# Side-chain swaps in a minibinder against a Rhodobacterales BON domain-containing protein

The target is a BON domain-containing protein from Rhodobacterales.

Target sequence: MASWERSNHPSVVGRAHILDALRQLKPPASLSVTQITVEGKAATITGRLTRDGHGLFLFCQILRFTTPERSQIAQIISVEQKER

Starting minibinder: MDDKKKKLIVKKFEKVIKELVEEGFGLKALLYFTPILLVEAEAYRLTKEEAEYVKKEYKKILKKYYPDEFPNKKFEVKVQEEGGSSFITFKLIN

In silico complex, binder last:
Amino acid sequence: MASWERSNHPSVVGRAHILDALRQLKPPASLSVTQITVEGKAATITGRLTRDGHGLFLFCQILRFTTPERSQIAQIISVEQKER
Amino acid sequence: MDDKKKKLIVKKFEKVIKELVEEGFGLKALLYFTPILLVEAEAYRLTKEEAEYVKKEYKKILKKYYPDEFPNKKFEVKVQEEGGSSFITFKLIN
Repeated sequence: MASWERSNHPSVVGRAHILDALRQLKPPASLSVTQITVEGKAATITGRLTRDGHGLFLFCQILRFTTPERSQIAQIISVEQKER
Repeated sequence: MDDKKKKLIVKKFEKVIKELVEEGFGLKALLYFTPILLVEAEAYRLTKEEAEYVKKEYKKILKKYYPDEFPNKKFEVKVQEEGGSSFITFKLIN
């Protein structure tokens, strides 16, 4: 059962619920990646994104996959912080 | 550049795009799927030459799967360079 954890949001559990939550998000205006670390079934991605009317944010996503082939996501942890 | 590596990266991207279409996501969803795409498609830590090849192939795939939305002046596929590595990113131009 996949889960999506975000700062300041309740957990979303289940592929269908995660996809529904993603469909309702306003996409960022831009996104750039500064680092990707991949090891086994886990990946950490960091970077910056912009949101219209809100400015620049640092972000971090931790992806955990069900297998080493990384074909299915087991967990997404997302953190954003407005950059001062 | 290893022809097998770059062809595999392109094949993995196409698989992810096909899955997004099957789930009903439009082209702009790529902006928030970018980190997942980079990892699943293994489109990270590319040389500049590899990234330019992959960018060209990604555009062909987007035209194939999103023909009504791509090409689009407001949506770019870009090569981004960070720390000696290149990545593929997507940008919405308002």

All structures and binding effects described here are computational predictions, not measurements.

## p.Glu40Ile/p.Lys91Glu

The prediction for p.Glu40Ile/p.Lys91Glu is a gain in affinity over the starting design. In binder helix 2, Ile40 grazes target Phe65, Arg70 and Ile73, as glutamate did, and may suit this largely nonpolar patch better. In strand 2, position 91 shifts its faint contact from target Ala29 and Ser30 to Leu31 and Ser32. Neither swap can be credited alone, and the pair becomes the current lead.

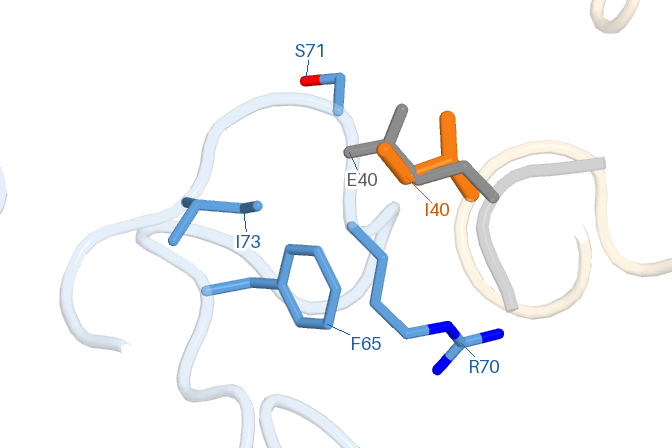
The p.Glu40Ile site with target Phe65, Arg70, Ser71 and Ile73, showing the old side chain in gray, the new in orange and target residues in blue. These views use one predicted model apiece and draw its polar contacts as dashes; the discussion ignores those that don't recur across predictions.

## p.Phe87Trp

With p.Phe87Trp, predicted binding holds about steady. Either ring rests against target Val33 from binder strand 2, so the extra bulk finds no new partner. Phe87 stays.

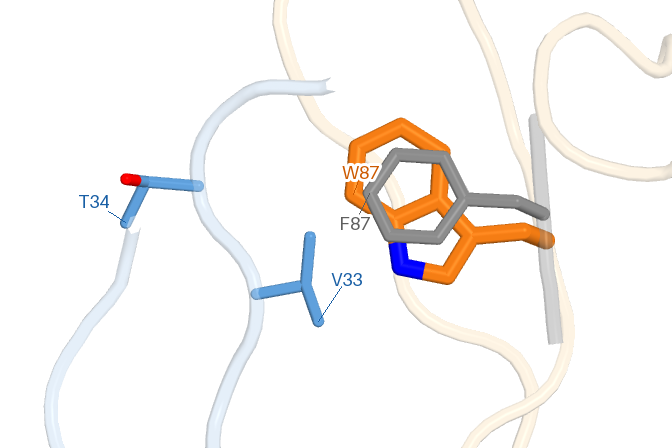
The p.Phe87Trp site with target Val33 and Thr34.

## p.Tyr32Asn

The binder bearing p.Tyr32Asn is predicted to hold the target better than the current lead. Tyrosine in helix 2 lay against target Pro27 and Pro28. Asparagine contacts Leu25 and Pro27 and hydrogen-bonds to the Leu25 backbone, suggesting that a short amide fits the exposed main chain of this loop. Binder Leu92 also regains a backbone bond with target Ala29. The swap is kept.

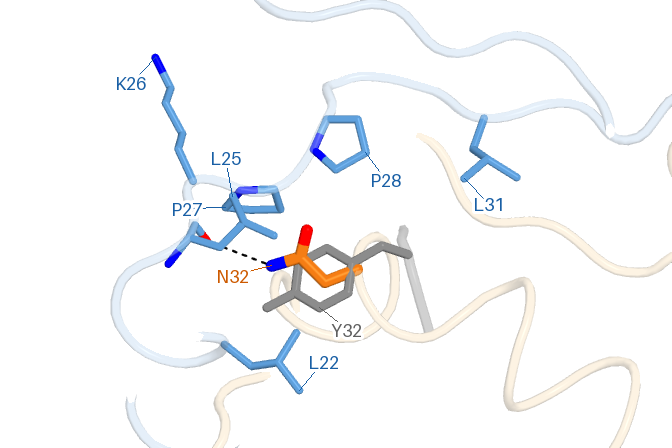
The p.Tyr32Asn site with target Leu22, Leu25 to Pro28, and Leu31.

## p.Glu23Lys

After p.Glu23Lys, the computed affinity is much lower. Glutamate in binder helix 1 formed salt bridges with target Arg15 and Arg23. Lysine keeps only the Leu19 contact and a backbone hydrogen bond to Arg23, and its positive charge probably repels the arginines. The binder shifts position, and although its Glu19 picks up Arg15, the swap is discarded.

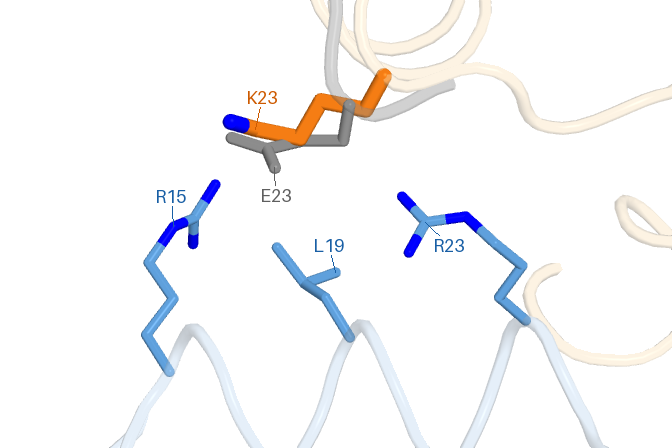
The p.Glu23Lys site with target Arg15, Leu19 and Arg23.

## p.Glu91Met

The expected effect of p.Glu91Met is no real change in affinity. Methionine settles against target Ser30, where glutamate only brushed Ala29 and Ser30, but the closer contact brings no evident benefit. The current lead is unchanged.

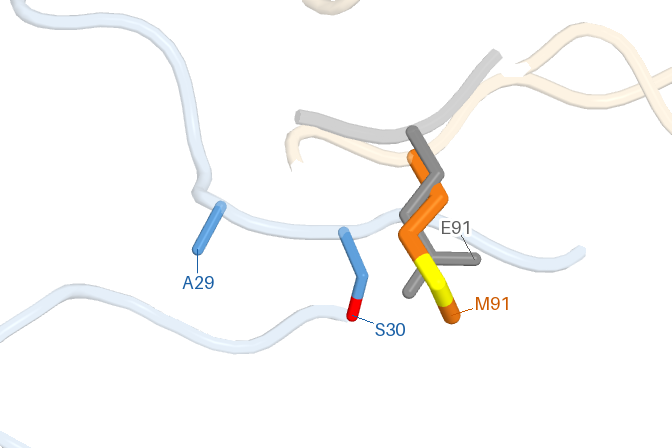
The p.Glu91Met site with target Ala29 and Ser30.

## p.Phe25Asn/p.Pro35Ser/p.Gln80Ser/p.Phe90Glu

With p.Phe25Asn/p.Pro35Ser/p.Gln80Ser/p.Phe90Glu, predicted binding weakens sharply, and the complex cannot be modelled reliably. In the current lead, loop residue Phe25 covers target Leu19, Leu22 and Arg23, while Pro35 in helix 2 meets Leu31, Ile45, Phe59 and Gln61. On the binder's strands, Gln80 hydrogen-bonds to the target Val33 backbone and Phe90 skims Ser30 and Leu31. Loss of nonpolar surface is a plausible cause, though no swap is isolated. None is kept.

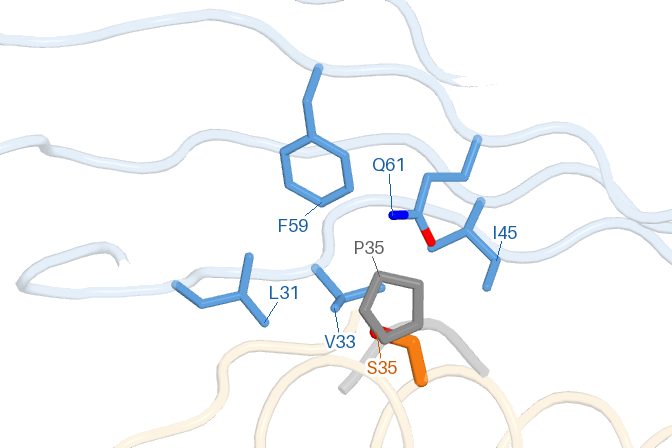
The p.Pro35Ser site with target Leu31, Val33, Ile45, Phe59 and Gln61.

## p.Phe33Tyr/p.Tyr53Phe/p.Pro71Lys/p.Val77Ile

The mutant carrying p.Phe33Tyr/p.Tyr53Phe/p.Pro71Lys/p.Val77Ile is predicted to bind better than the current lead. Only position 33, in helix 2, consistently touches the target, and tyrosine extends its contact from Leu22 to Leu19 as well. The others, in helix 3, helix 4 and strand 1, could act through the binder's fold, so credit cannot be assigned. Binder Lys28 and Ala29 gain contacts with target Pro27 and Arg23, respectively, while Glu23 loses its salt bridges and Glu19 pairs with target Arg15. All four swaps go forward.

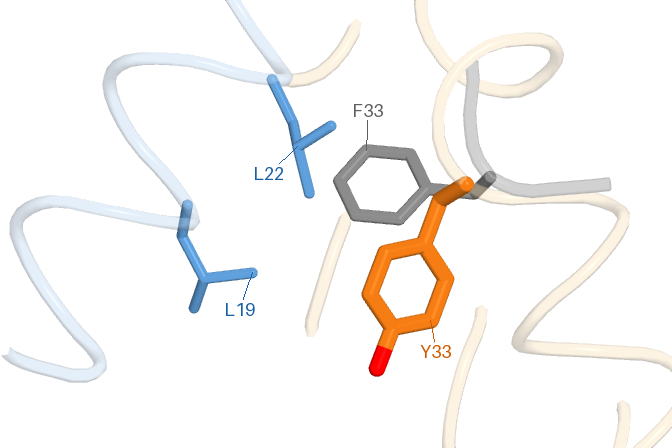
The p.Phe33Tyr site with target Leu19 and Leu22.

## p.Glu42Gly

After p.Glu42Gly, the modelled affinity is higher. Neither residue at this binder loop position makes lasting contact with the target, so local contacts do not explain the gain. Glycine may ease the turn after helix 2. Elsewhere, binder Glu23 recovers its salt bridges with target Arg15 and Arg23. This mutant becomes the current lead.

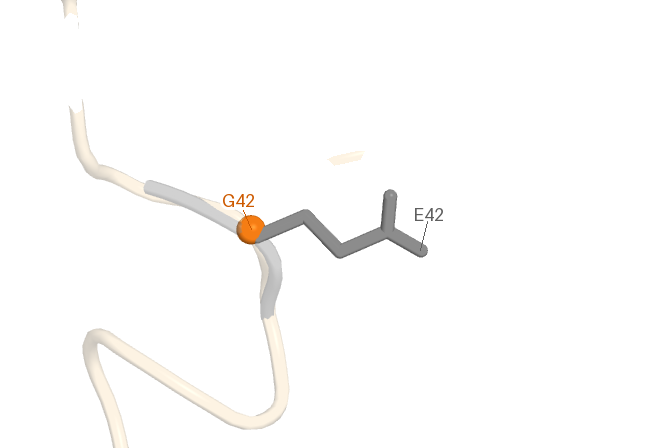
The p.Glu42Gly site, with no target residue near enough to draw.

## p.Asn32Glu/p.Gln80Asp/p.Glu82Asp/p.Thr89Asn

The forecast for p.Asn32Glu/p.Gln80Asp/p.Glu82Asp/p.Thr89Asn is a loss in affinity. Binder Asn32 hydrogen-bonded to the backbone of target Leu22 and Leu25, whereas glutamate merely lies against Leu25 and Pro28. In strand 1, Asp80 gives up the bond to the target Val33 backbone, and Asp82 retains contact with Thr34. Asn89 in strand 2 forms its own bond to Val33, apparently too little compensation. The set is dropped.

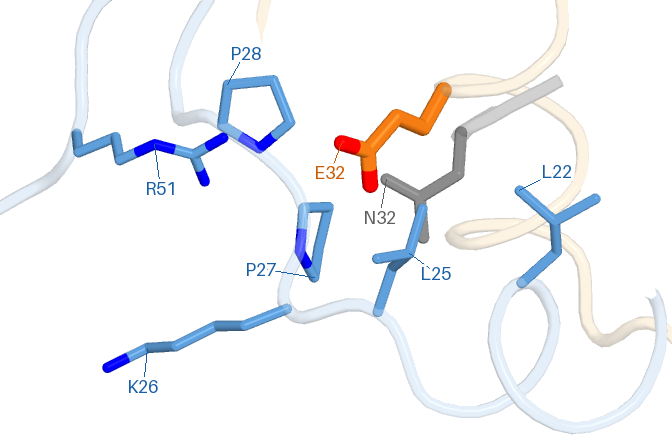
The p.Asn32Glu site with target Leu22, Leu25 to Pro28, and Arg51.

## p.Glu82Ser

With p.Glu82Ser, computed binding is essentially unchanged. Serine preserves the contact with target Thr34 and adds a hydrogen bond to its backbone. Lost contacts elsewhere, including the salt bridge from binder Glu23 to target Arg23, may offset this. Glu82 remains.

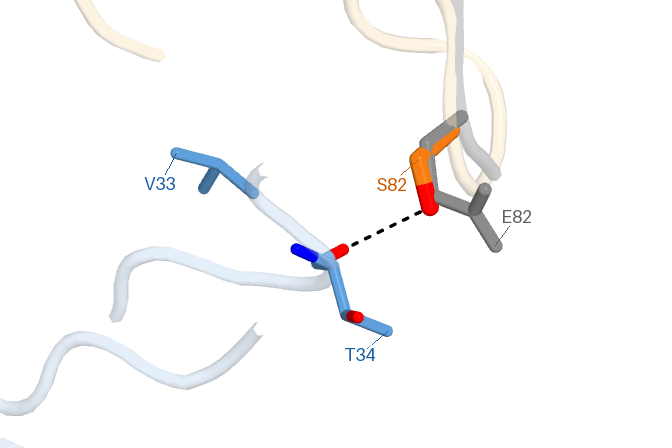
The p.Glu82Ser site with target Val33 and Thr34.

## p.Glu23Asp/p.Tyr33Leu/p.Ile36Val/p.Glu82Met

The binder with p.Glu23Asp/p.Tyr33Leu/p.Ile36Val/p.Glu82Met is expected to bind far less well than the current lead. Asp23 keeps the negative charge but loses the salt bridges and the contact with target Leu19, probably for lack of reach. Val36 in helix 2 retains target Leu63 but loses Ile73. Leu33 and Met82 still meet target Leu22 and Thr34, respectively, while binder Asn32 loses its hydrogen bonds. Several of these losses could contribute, and the mutant is set aside.

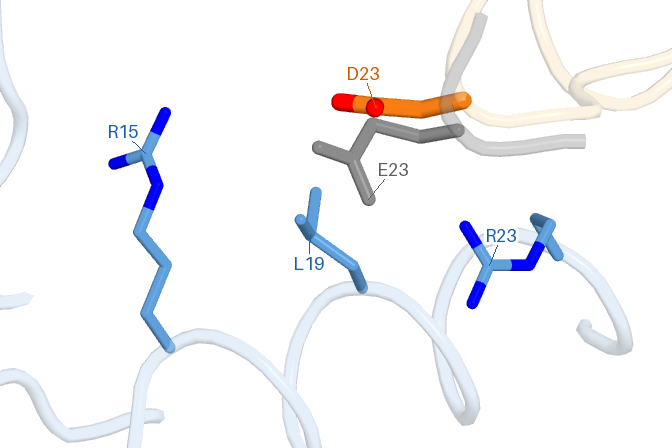
The p.Glu23Asp site with target Arg15, Leu19 and Arg23.

## p.Pro35Tyr/p.Tyr44Leu

After p.Pro35Tyr/p.Tyr44Leu, predicted affinity is far lower, and no dependable binding arrangement emerges. Binder Pro35 nestled among target Leu31, Ile45 and Gln61, where tyrosine may be too bulky. Loop residue Tyr44 covered target Ile36 and Val38, which leucine may not span. Either swap could be responsible, and neither is retained.

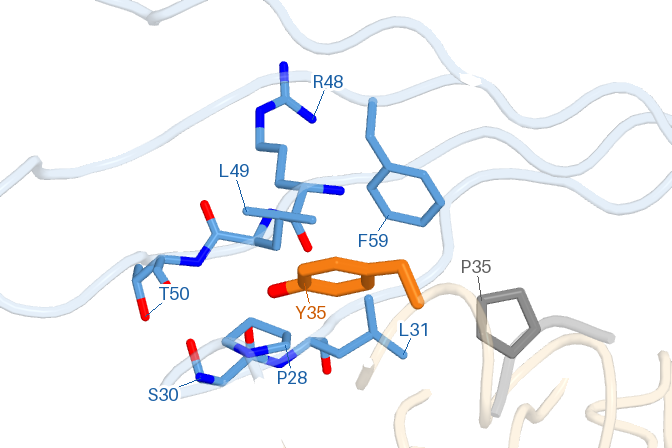
The p.Pro35Tyr site, overlaid on the earlier design's pose, with target Pro28, Ser30, Leu31, Arg48, Leu49, Thr50 and Phe59.

## p.Asn32Glu

For p.Asn32Glu alone, the prediction is a large loss in affinity. The hydrogen bonds to target Leu22 and Leu25 disappear, leaving contact with Pro28. Unlike an amide, a carboxylate cannot donate a hydrogen bond to a backbone carbonyl, which may explain the drop. The loss exceeds that of the earlier combination containing this swap, so its companions there seem to have softened the effect. Asn32 stays.

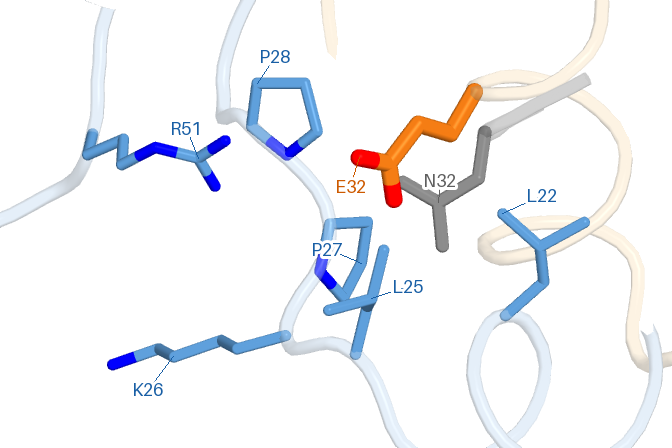
The p.Asn32Glu site with target Leu22, Leu25 to Pro28, and Arg51.

## p.Ala29Met/p.Asn32Tyr/p.Pro35Leu/p.Tyr44Leu

With p.Ala29Met/p.Asn32Tyr/p.Pro35Leu/p.Tyr44Leu, modelled binding weakens greatly. The binder sits differently, with Met29 meeting target Leu25 and Pro27 where alanine met Arg23. Tyr32 trades the backbone bonds for one to target Gln61, Leu35 leaves the proline's site for Val33, and Leu44 scarcely reaches Val38. The three larger side chains may together displace helix 2. The current lead stands.

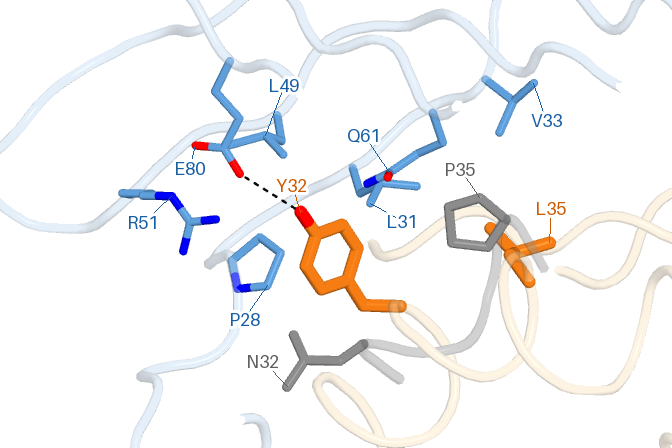
The p.Asn32Tyr and p.Pro35Leu sites with target Pro28, Leu31, Val33, Leu49, Arg51, Gln61 and Glu80.

## p.Asn32Asp

The binder bearing p.Asn32Asp is predicted to hold the target far more weakly than the current lead, and its placement is uncertain. Aspartate is nearly the size of asparagine but lacks the amide donor. Together with the glutamate result, this suggests that the backbone at target Leu22 and Leu25 favors a neutral donor and disfavors negative charge. The swap is not adopted.

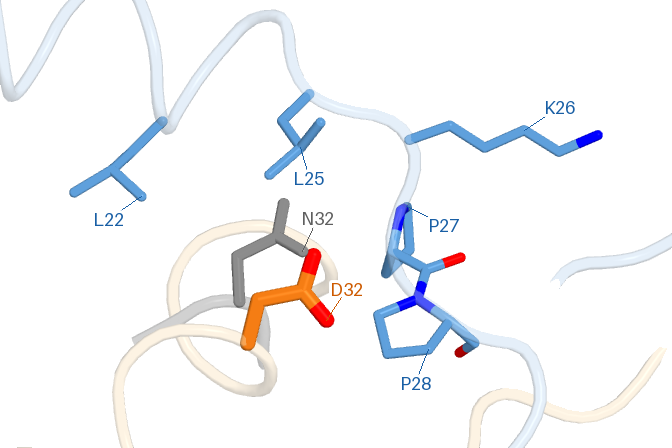
The p.Asn32Asp site, overlaid on the earlier design's pose, with target Leu22 and Leu25 to Pro28.

## p.Ile36Ser/p.Phe87Ala

After p.Ile36Ser/p.Phe87Ala, the expected affinity is much lower. Binder Ile36 pressed against target Leu63 and Ile73, which serine only grazes. Phe87 covered target Val33 and Ile36, whereas alanine just brushes Val33. Both swaps probably leave hydrophobic surface poorly covered, though their effects are not separated. Both are dropped.

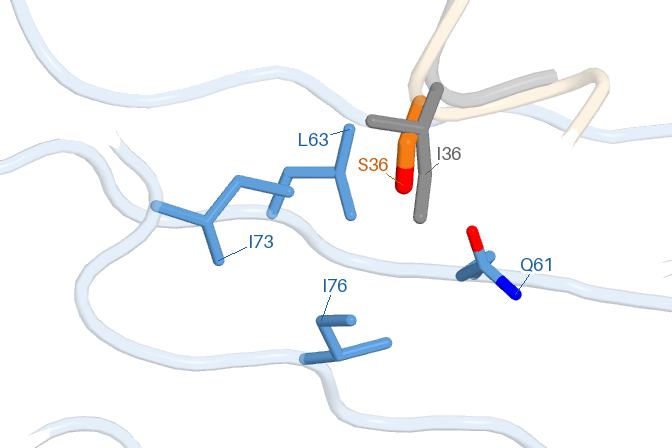
The p.Ile36Ser site with target Gln61, Leu63, Ile73 and Ile76.

## p.Glu91Met

Applied to the current lead, p.Glu91Met gives a predicted gain in affinity. Both side chains touch target Ser30, so the local contact does not explain it. Binder Leu31 gains target Pro28, and binder Pro35 and Leu38 gain target Val33, while the Glu23 salt bridges are lost. The same swap made little difference earlier, so its value may depend on the intervening changes. It is kept.

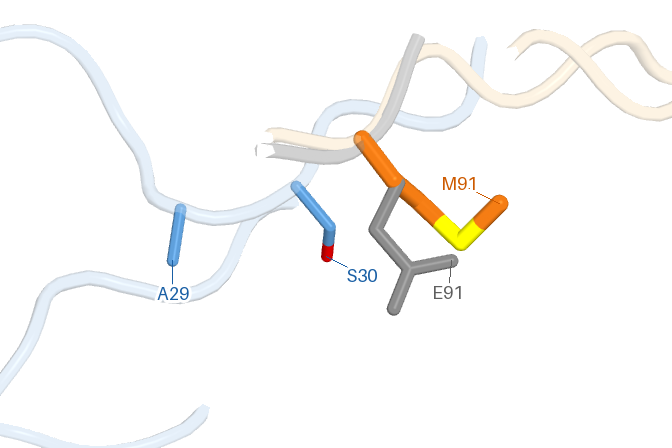
The p.Glu91Met site with target Ala29 and Ser30.

## Final design

The best design carries p.Tyr32Asn/p.Phe33Tyr/p.Glu40Ile/p.Glu42Gly/p.Tyr53Phe/p.Pro71Lys/p.Val77Ile/p.Lys91Met. It is predicted to bind far better than the starting design, with a confidently modelled interface.

Final sequence: MDDKKKKLIVKKFEKVIKELVEEGFGLKALLNYTPILLVIAGAYRLTKEEAEFVKKEYKKILKKYYPDEFKNKKFEIKVQEEGGSSFITFMLIN

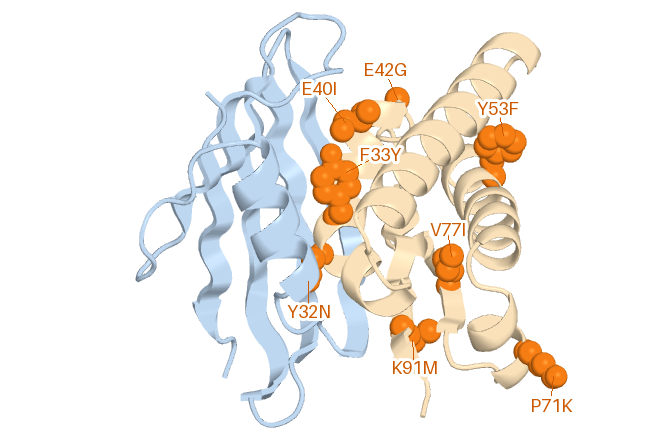
The final complex, with the target in pale blue, the binder in pale orange and side chains that differ from the start as orange spheres.

## What the predictions favor

The predictions favor nonpolar coverage of the target, centered on binder helix 2. Compact Pro35 meets target Leu31, Val33 and Ile45, while binder Ile36, Leu38, Val39 and Ile40 cover a surface that includes target Ile36, Leu63, Phe65 and Ile73. Binder aromatics flank this core, with Phe25 and Tyr33 at target Leu22, Tyr44 at target Ile36 and Val38, and Phe87 at Thr34. Mutants replacing Pro35 or shrinking any of these aromatics or binder Ile36 all fare poorly in the models, although always with several swaps present.

Backbone recognition complements this coverage. Binder Ile88, Phe90 and Leu92 pair through their main chain with target Val33, Leu31 and Ala29, and methionine is modelled as favorable at neighboring position 91 in the final context. The clearest side-chain preference is at binder position 32, for a short neutral amide that bonds to the backbone of target Leu22 and Leu25.

The predictions argue against acidic residues at binder position 32 and against lysine at 23, which faces target arginines. Glutamate suits position 23, but its salt bridges appear dispensable, since the best design lacks them.